The site on this JAB domain-containing protein from Betaproteobacteria posed a mixed chemical problem. A target helix set aromatic side chains among serines and glutamates, while a neighbouring loop offered both hydrophobic side chains and backbone groups able to form hydrogen bonds. A binder had to cover greasy surface while accommodating the polar and charged groups around it.

Target sequence: MNSTTKLLEFRPGVWTALIADLRNRGNGCRESGAFLLGNIVNGIRVAQTWLPYDELDPLSLNYEYIRLRSEAFSKLWEICEQHHMQVVADVHTHPRGPGQSPSDRANPMIGLAGHMALIIPRFAQGNVTPADVSVNVYLGAKRWESHFGQQAVVLIKLPSGEI

Starting design, a helical minibinder of 89 residues: MKEELKEGLKDEEFRKKATKAMMEIFGEEGMDEQEAASILFMLGTSDDFSEIYDYIVKQKAKESKDGKLSEDKVKLLLEKVVVKAKEEQ

In silico complex, binder last:
Amino acid sequence: MNSTTKLLEFRPGVWTALIADLRNRGNGCRESGAFLLGNIVNGIRVAQTWLPYDELDPLSLNYEYIRLRSEAFSKLWEICEQHHMQVVADVHTHPRGPGQSPSDRANPMIGLAGHMALIIPRFAQGNVTPADVSVNVYLGAKRWESHFGQQAVVLIKLPSGEI
Amino acid sequence: MKEELKEGLKDEEFRKKATKAMMEIFGEEGMDEQEAASILFMLGTSDDFSEIYDYIVKQKAKESKDGKLSEDKVKLLLEKVVVKAKEEQ
Repeated sequence: MNSTTKLLEFRPGVWTALIADLRNRGNGCRESGAFLLGNIVNGIRVAQTWLPYDELDPLSLNYEYIRLRSEAFSKLWEICEQHHMQVVADVHTHPRGPGQSPSDRANPMIGLAGHMALIIPRFAQGNVTPADVSVNVYLGAKRWESHFGQQAVVLIKLPSGEI
Repeated sequence: MKEELKEGLKDEEFRKKATKAMMEIFGEEGMDEQEAASILFMLGTSDDFSEIYDYIVKQKAKESKDGKLSEDKVKLLLEKVVVKAKEEQ
């Protein structure tokens, strides 16, 4: 009852399009990121689409770190209500490796236990697969359980043949 | 308060005023604009307010016993946020 499946499932095409979009927005030289939107079905977080941070806040990517103002959350709320979706994860890119920075760990985008944050290496350049990313599960009180490599692969479900 | 807050959060002006009220009323605990907005987002989109009260308590807890924030106190402070946000029509 009080534990949930820590599985993030992507609808067809979503992973591939997400990686490409984050790559384009980062332009090989800056971090980019997004909320993953969808629903939780039988304890599984199902990502149906994404909402890039710089669409919510055009200035979010112009700082030394990704930052969203209150108006961005208001827009997020309206989009979620209109489409009957919720935030199922967040994702952002790093210049090199997929590990969380101290700032990432201190500042969850969504502060609810069980929330998942994915980090994509190399500004999302190249062929990014689930084995390349980290999946970070928020535990509350600025604590996280981080999964890399094969541990990340088992937490991310893609449709057959997606990659 | 739960239903009243969720209904109010459907209105953009209420969200703006509630954010300001969050920052003022949680002033002793420290509450910046982004944090306030994200908490209100969680409250408006979640059916489990107890988890959000717990999040606030744990994010604002001090290791000493000087600052005493409980889920009951968080609920009381949020009721004040709703009242203040409505007063500022």

All structures and outcomes here came from predictions, and none was measured at the bench. Each candidate was made from the running best, initially the starting design, and ranked against it.

## Candidate 1: K10M+S38F+M42I

Binder K10, in helix 1, lay against target W77. In binder helix 3, S38 touched target F73, and M42 covered target I110, G111 and L112.

The K10M+S38F+M42I variant was predicted to lose affinity and was set aside. It could not be placed reliably on the target, so its contacts were unknown. The branched isoleucine may have reached the target loop less well than flexible methionine, but no substitution was tested alone.

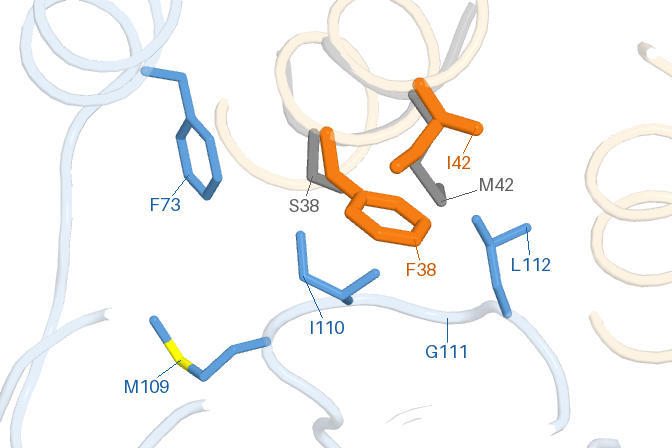
S38F and M42I are laid onto the earlier pose near target F73 and M109 to L112, with old side chains gray, new ones orange and target residues blue. These views use one predicted model apiece and draw its polar contacts as dashes; only those that persist from model to model count as bonds in the text.

## Candidate 2: R15L+A37Y+F41Y

Binder R15, in helix 2, touched and hydrogen-bonded to target S74 and formed a salt bridge with target E78. In binder helix 3, A37 sat against target S70 and F73, and F41 nestled among target F73, L76, W77, V87 and I110.

Relative to the running best, R15L+A37Y+F41Y made a far poorer predicted binder, which was dropped. No dependable pose emerged. Two new tyrosines could have crowded the interface in this combination, but the loss could not be assigned to any one change.

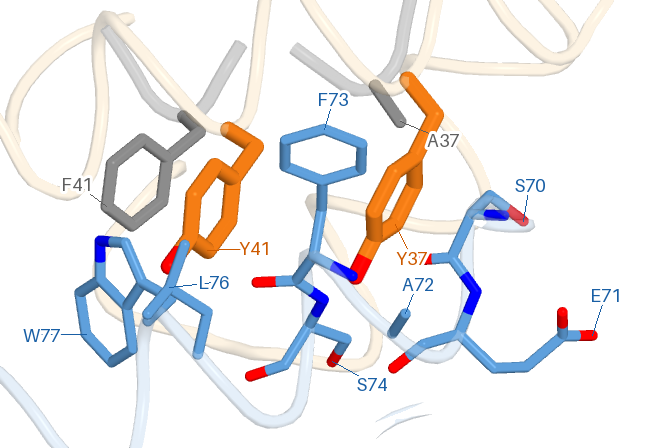
F41Y and A37Y are laid onto the earlier pose beside target S70, F73, L76 and W77.

## Candidate 3: S38Y

This substitution put a large phenolic ring in place of binder S38, the helix 3 serine that touched target F73.

With S38Y, the binder was modelled to bind about as tightly as the running best, which stayed in place. The tyrosine contacted target F73 and M109 and hydrogen-bonded to the target backbone at P108 and G111. However, binder Q34, M42 and Y55 lost their packing against target L68, I110 and G111, respectively. The gains and losses probably offset each other.

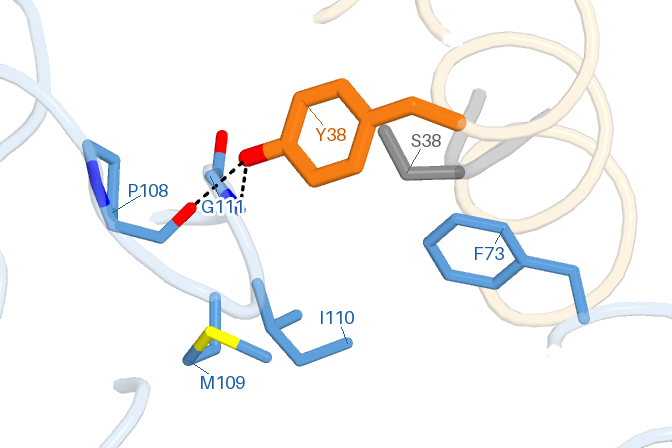
S38Y is shown with target F73 and P108 to G111.

## Candidate 4: Q59R

Binder Q59, in helix 4, rested against target K142. Arginine lengthened the side chain and added a positive charge.

The Q59R variant lost predicted affinity and was not kept. Its position on the target was uncertain. Repulsion from the target lysine was one plausible cause, and a poor fit for the larger side chain was another.

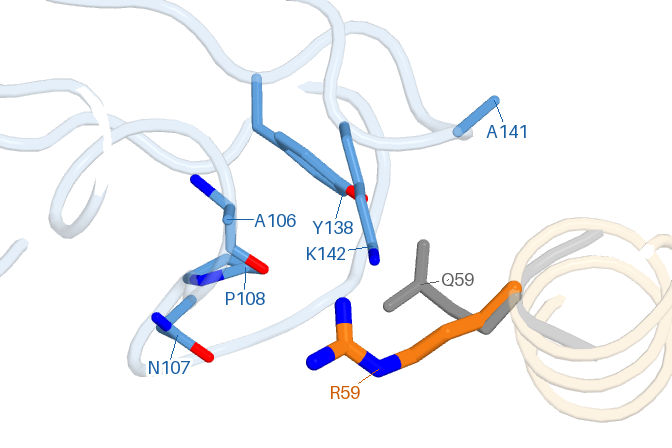
Q59R is laid onto the earlier pose near target P108, Y138, A141 and K142.

## Candidate 5: E51Y

Binder E51, also in helix 4, leaned on target L112 and hydrogen-bonded to the backbone of target A113.

Relative to the running best, E51Y gave a roughly equivalent binder in the prediction and was not adopted. The pose shifted, and the tyrosine met target I40. Binder Q34 and S38 gained hydrogen bonds to the target backbone at P108 and G111, respectively. Meanwhile, binder R15 lost its salt bridge to target E78, and binder E33 lost its hydrogen bond to target S70. The binder appeared to have traded contacts on the target helix for contacts on the loop.

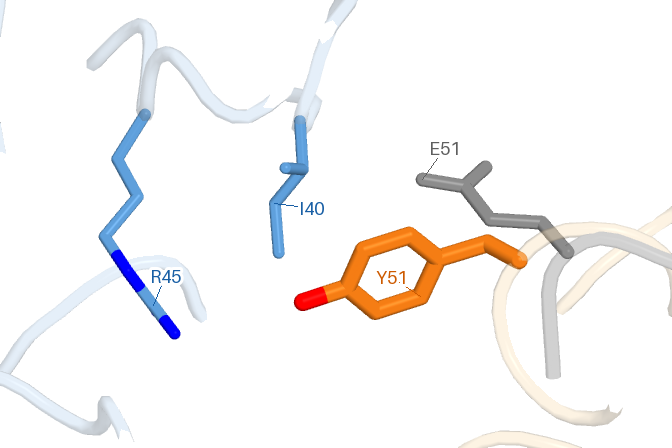
E51Y is shown near target I40 and R45, with the old binder laid onto the new pose.

## Candidate 6: Q34R+A37Y+F41Y

All three positions lay in binder helix 3. Q34 touched target L68 and hydrogen-bonded to its backbone, A37 faced target S70 and F73, and F41 occupied the hydrophobic patch around target F73 and W77.

Q34R+A37Y+F41Y produced a binder computed to be about as tight as the running best, and it was not carried forward. In a shifted pose, binder R34 hydrogen-bonded to the backbone of target P108. Binder Y37 lay against target F73 and W77 and bonded to the F73 backbone, while binder Y41 met target W77 and C80.

The ring at position 37 seemed to take over part of the phenylalanine's former role. The same two tyrosines had been present in candidate 2, so that large loss apparently depended on what accompanied them.

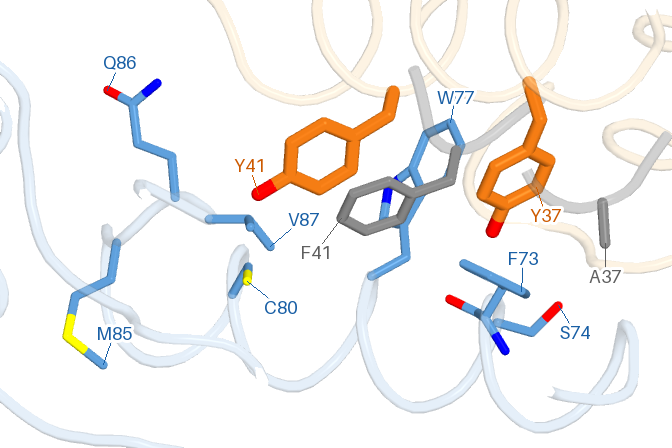
F41Y and A37Y are shown with target F73, W77, C80 and V87.

## Candidate 7: Q34F

Binder Q34 was changed alone, exchanging the helix 3 amide that bonded to the backbone of target L68 for an aromatic ring.

The Q34F variant was expected to lose affinity and was discarded. No trustworthy pose was available. Glutamine and arginine had each found a backbone partner from this position, and a phenylalanine side chain could form no such hydrogen bond, which may explain the loss.

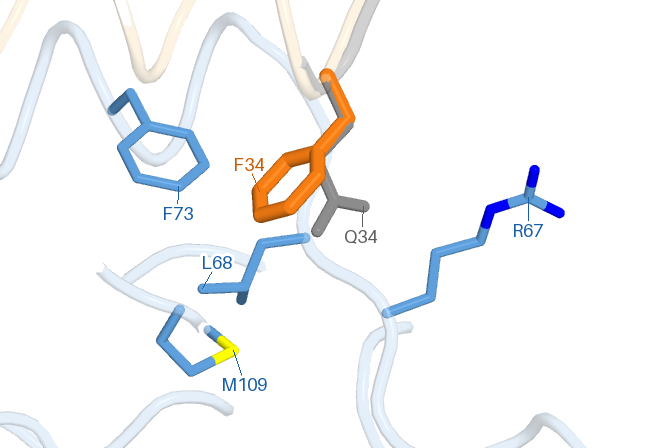
Q34F is laid onto the earlier pose beside target R67, L68, F73 and M109.

## Candidate 8: R15N+M42Q+T45V

Binder R15 engaged target S74 and E78, and binder M42 covered the target loop from I110 to L112. Binder T45, further along helix 3, only grazed target W77.

Relative to the running best, R15N+M42Q+T45V made the design a much poorer predicted binder, and it was dropped. Its contacts could not be established. Asparagine was probably too short to replace the arginine's contacts, and glutamine may have been too polar for the loop's hydrophobic side chains, although these effects were not separated.

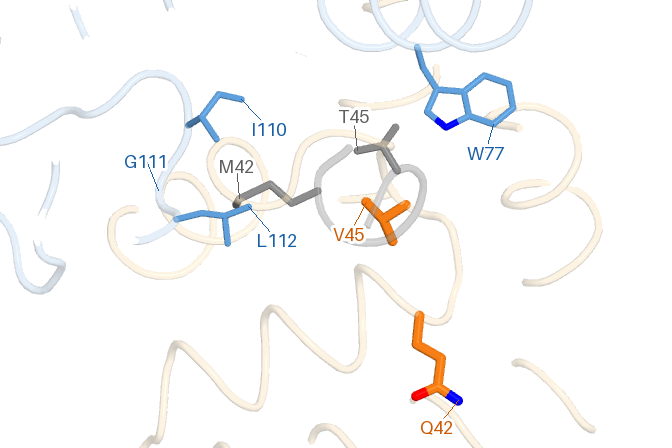
M42Q and T45V are laid onto the earlier pose near target W77 and I110 to L112.

## Candidate 9: R15Y+E33Q+T45V

Binder R15, beside target S74 and E78, and binder T45, at the edge of target W77, were changed again. With them went binder E33 in helix 3, which touched and hydrogen-bonded to target S70 but sat near the like charge of target E71.

The binder carrying R15Y+E33Q+T45V was modelled as far looser than the running best and was not kept. Without a reliable pose, contacts could not explain the result. T45V was shared with candidate 8, which made it a suspect, but both candidates had also replaced the arginine.

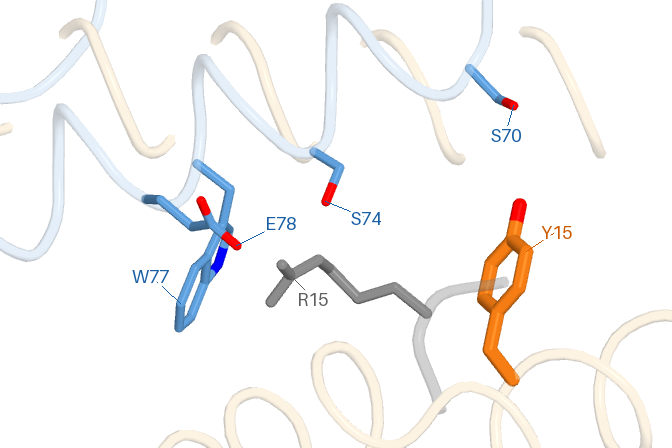
R15Y is laid onto the earlier pose beside target S70, S74, W77 and E78.

## Candidate 10: Q59Y

Binder Q59, the helix 4 neighbour of target K142, was this time replaced by an uncharged aromatic residue.

The Q59Y variant lost computed affinity and was set aside, with its placement unresolved. Since arginine had also ranked lower here, charge alone was an unlikely explanation. The size or hydrogen-bonding pattern of glutamine probably suited the position better.

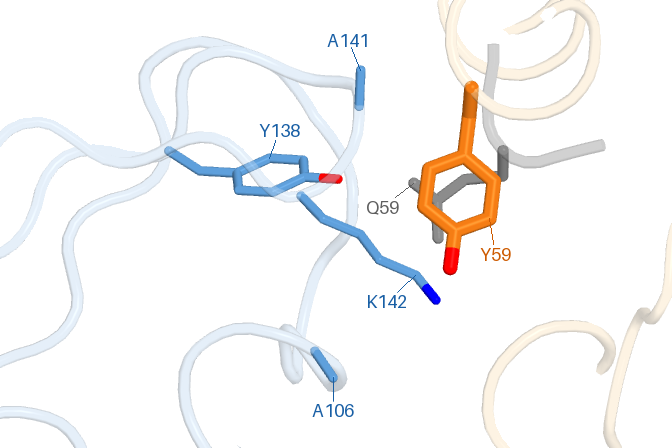
Q59Y is shown with target A106, Y138, A141 and K142.

## Candidate 11: K58E

Binder K58, in helix 4, touched target A141. The substitution reversed its charge.

Relative to the running best, K58E left predicted binding essentially unchanged, and the lysine was retained. The glutamate still touched target A141 and added a hydrogen bond to its backbone. That bond may have done little more than replace one to water.

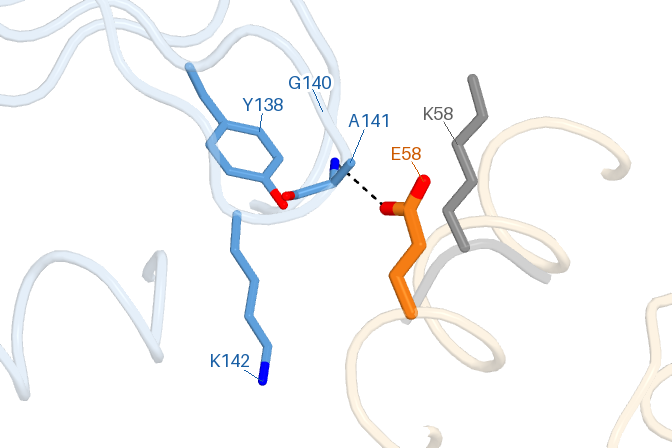
K58E is shown with target Y138, G140, A141 and K142.

## Candidate 12: L9M+R15L+E51I

Binder L9, in helix 1, scarcely reached target W77. Binder R15 made its polar contacts with target S74 and E78, and binder E51 met target L112 and the backbone of A113.

L9M+R15L+E51I yielded a binder predicted to be far tighter, and it became the running best. The pose shifted, with binder M9 settling on target W77, binder L15 on target S70, F73 and S74, and binder I51 on target M1. Binder K16 gained a salt bridge to target E71. Binder Q34 moved its packing from target L68 to F73, and binder F41 lost contact with target I110.

Better hydrophobic coverage of the target helix, together with the new ion pair, probably outweighed the arginine's lost bonds. The credit belonged to the set, especially as R15L had also been part of the large loss in candidate 2.

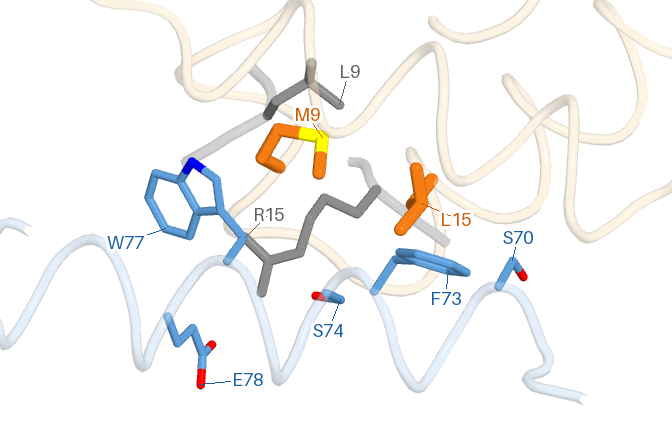
R15L and L9M are shown with target S70, F73, S74, W77 and E78.

## Candidate 13: Y55K

In the new running best, binder Y55 in helix 4 lay against target N2, L112 and A113. It hydrogen-bonded to target N2 and to the backbone of target A113.

The Y55K variant gained predicted affinity and was carried forward. The lysine only brushed target L112 and A113, but binder I52 gained packing against target L112, and binder Q59 against target G140. Removing the ring may have let the rest of helix 4 sit more favorably, since the lysine's own contacts did not explain the gain.

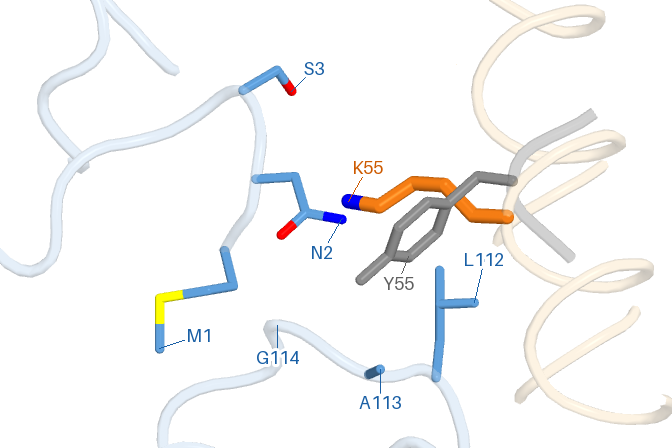
Y55K is shown with target N2, L112 and A113.

## Candidate 14: E12K

Binder E12, in the loop between helices 1 and 2, touched target S74 and held its negative charge close to target E78.

Relative to the running best, E12K made a better predicted binder, which was adopted. The lysine made only glancing contact with target S74 and E78. Binder L15 gained packing against target W77 as binder K10 lost it. With no salt bridge formed by the new lysine, relief of charge repulsion was the likeliest reason.

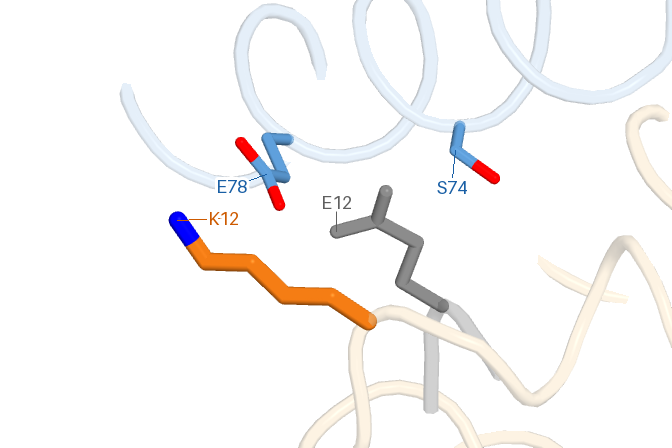
E12K is shown with target S74 and E78.

## Candidate 15: K12R

Binder K12, the loop lysine just within reach of target S74 and E78, was exchanged for arginine.

With K12R, the binder was expected to be about as tight as the running best, so the lysine stayed. The arginine formed a salt bridge with target E78, to no clear benefit. This suggested that removing the acid at binder position 12 had mattered more than forming a direct ion pair.

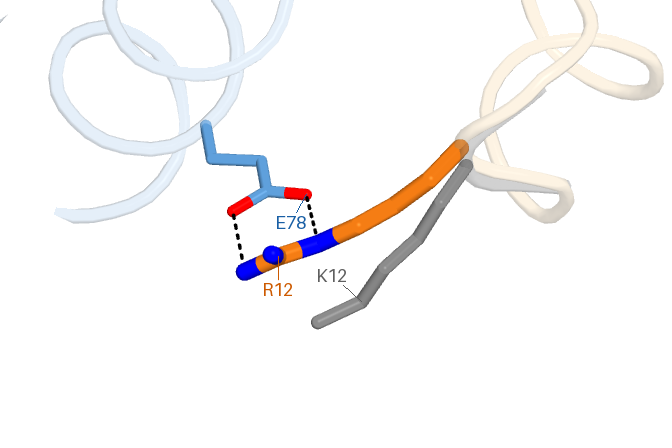
K12R is shown with target E78.

## The overall best and what the target favored

Candidate 14 was the best design overall. It carried L9M+E12K+R15L+E51I+Y55K, had a confidently modelled interface, and was predicted to bind far better than the starting design.

Final sequence: MKEELKEGMKDKEFLKKATKAMMEIFGEEGMDEQEAASILFMLGTSDDFSIIYDKIVKQKAKESKDGKLSEDKVKLLLEKVVVKAKEEQ

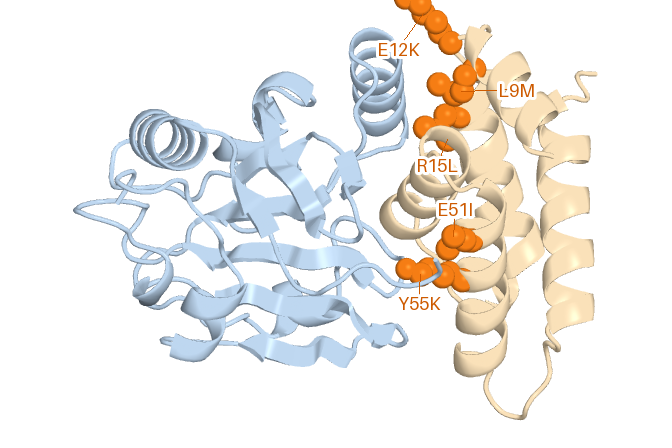
The whole final complex is shown with the target pale blue, the binder pale orange and the side chains that differ from the start as orange spheres.

The predictions favored a hydrophobic centre built around target F73 and W77. In the final model, binder F41 touched both, along with target L76, C80 and V87, and binder M9, L15, A37 and T45 completed the cover. Binder M42 and I52 supplied nonpolar side chains against target L112. These roles were read from the structure and from combined substitutions, as none of these positions was tested alone.

Around that centre, the predictions favored polar side chains able to reach the target backbone. Binder Q34 bonded to target L68, N107 and P108, binder S38 to target G111, and binder Q59 to target G111 and A113. Binder E33 and E63 added bonds to target S70 and A141, respectively. Along the acidic target helix, positive charge appeared suitable: binder K6 paired with target E81, binder K16 paired with target E71, and either lysine or arginine served at binder position 12.

The predictions argued against an acid at binder position 12, phenylalanine at 34, and arginine or tyrosine at 59, and they preferred lysine to tyrosine at 55. With less certainty, they disfavored combinations that replaced binder M42 or T45. Extra contacts from a single side chain often brought no predicted gain, and the favored designs were those in which neighbouring residues also appeared to fit the target better.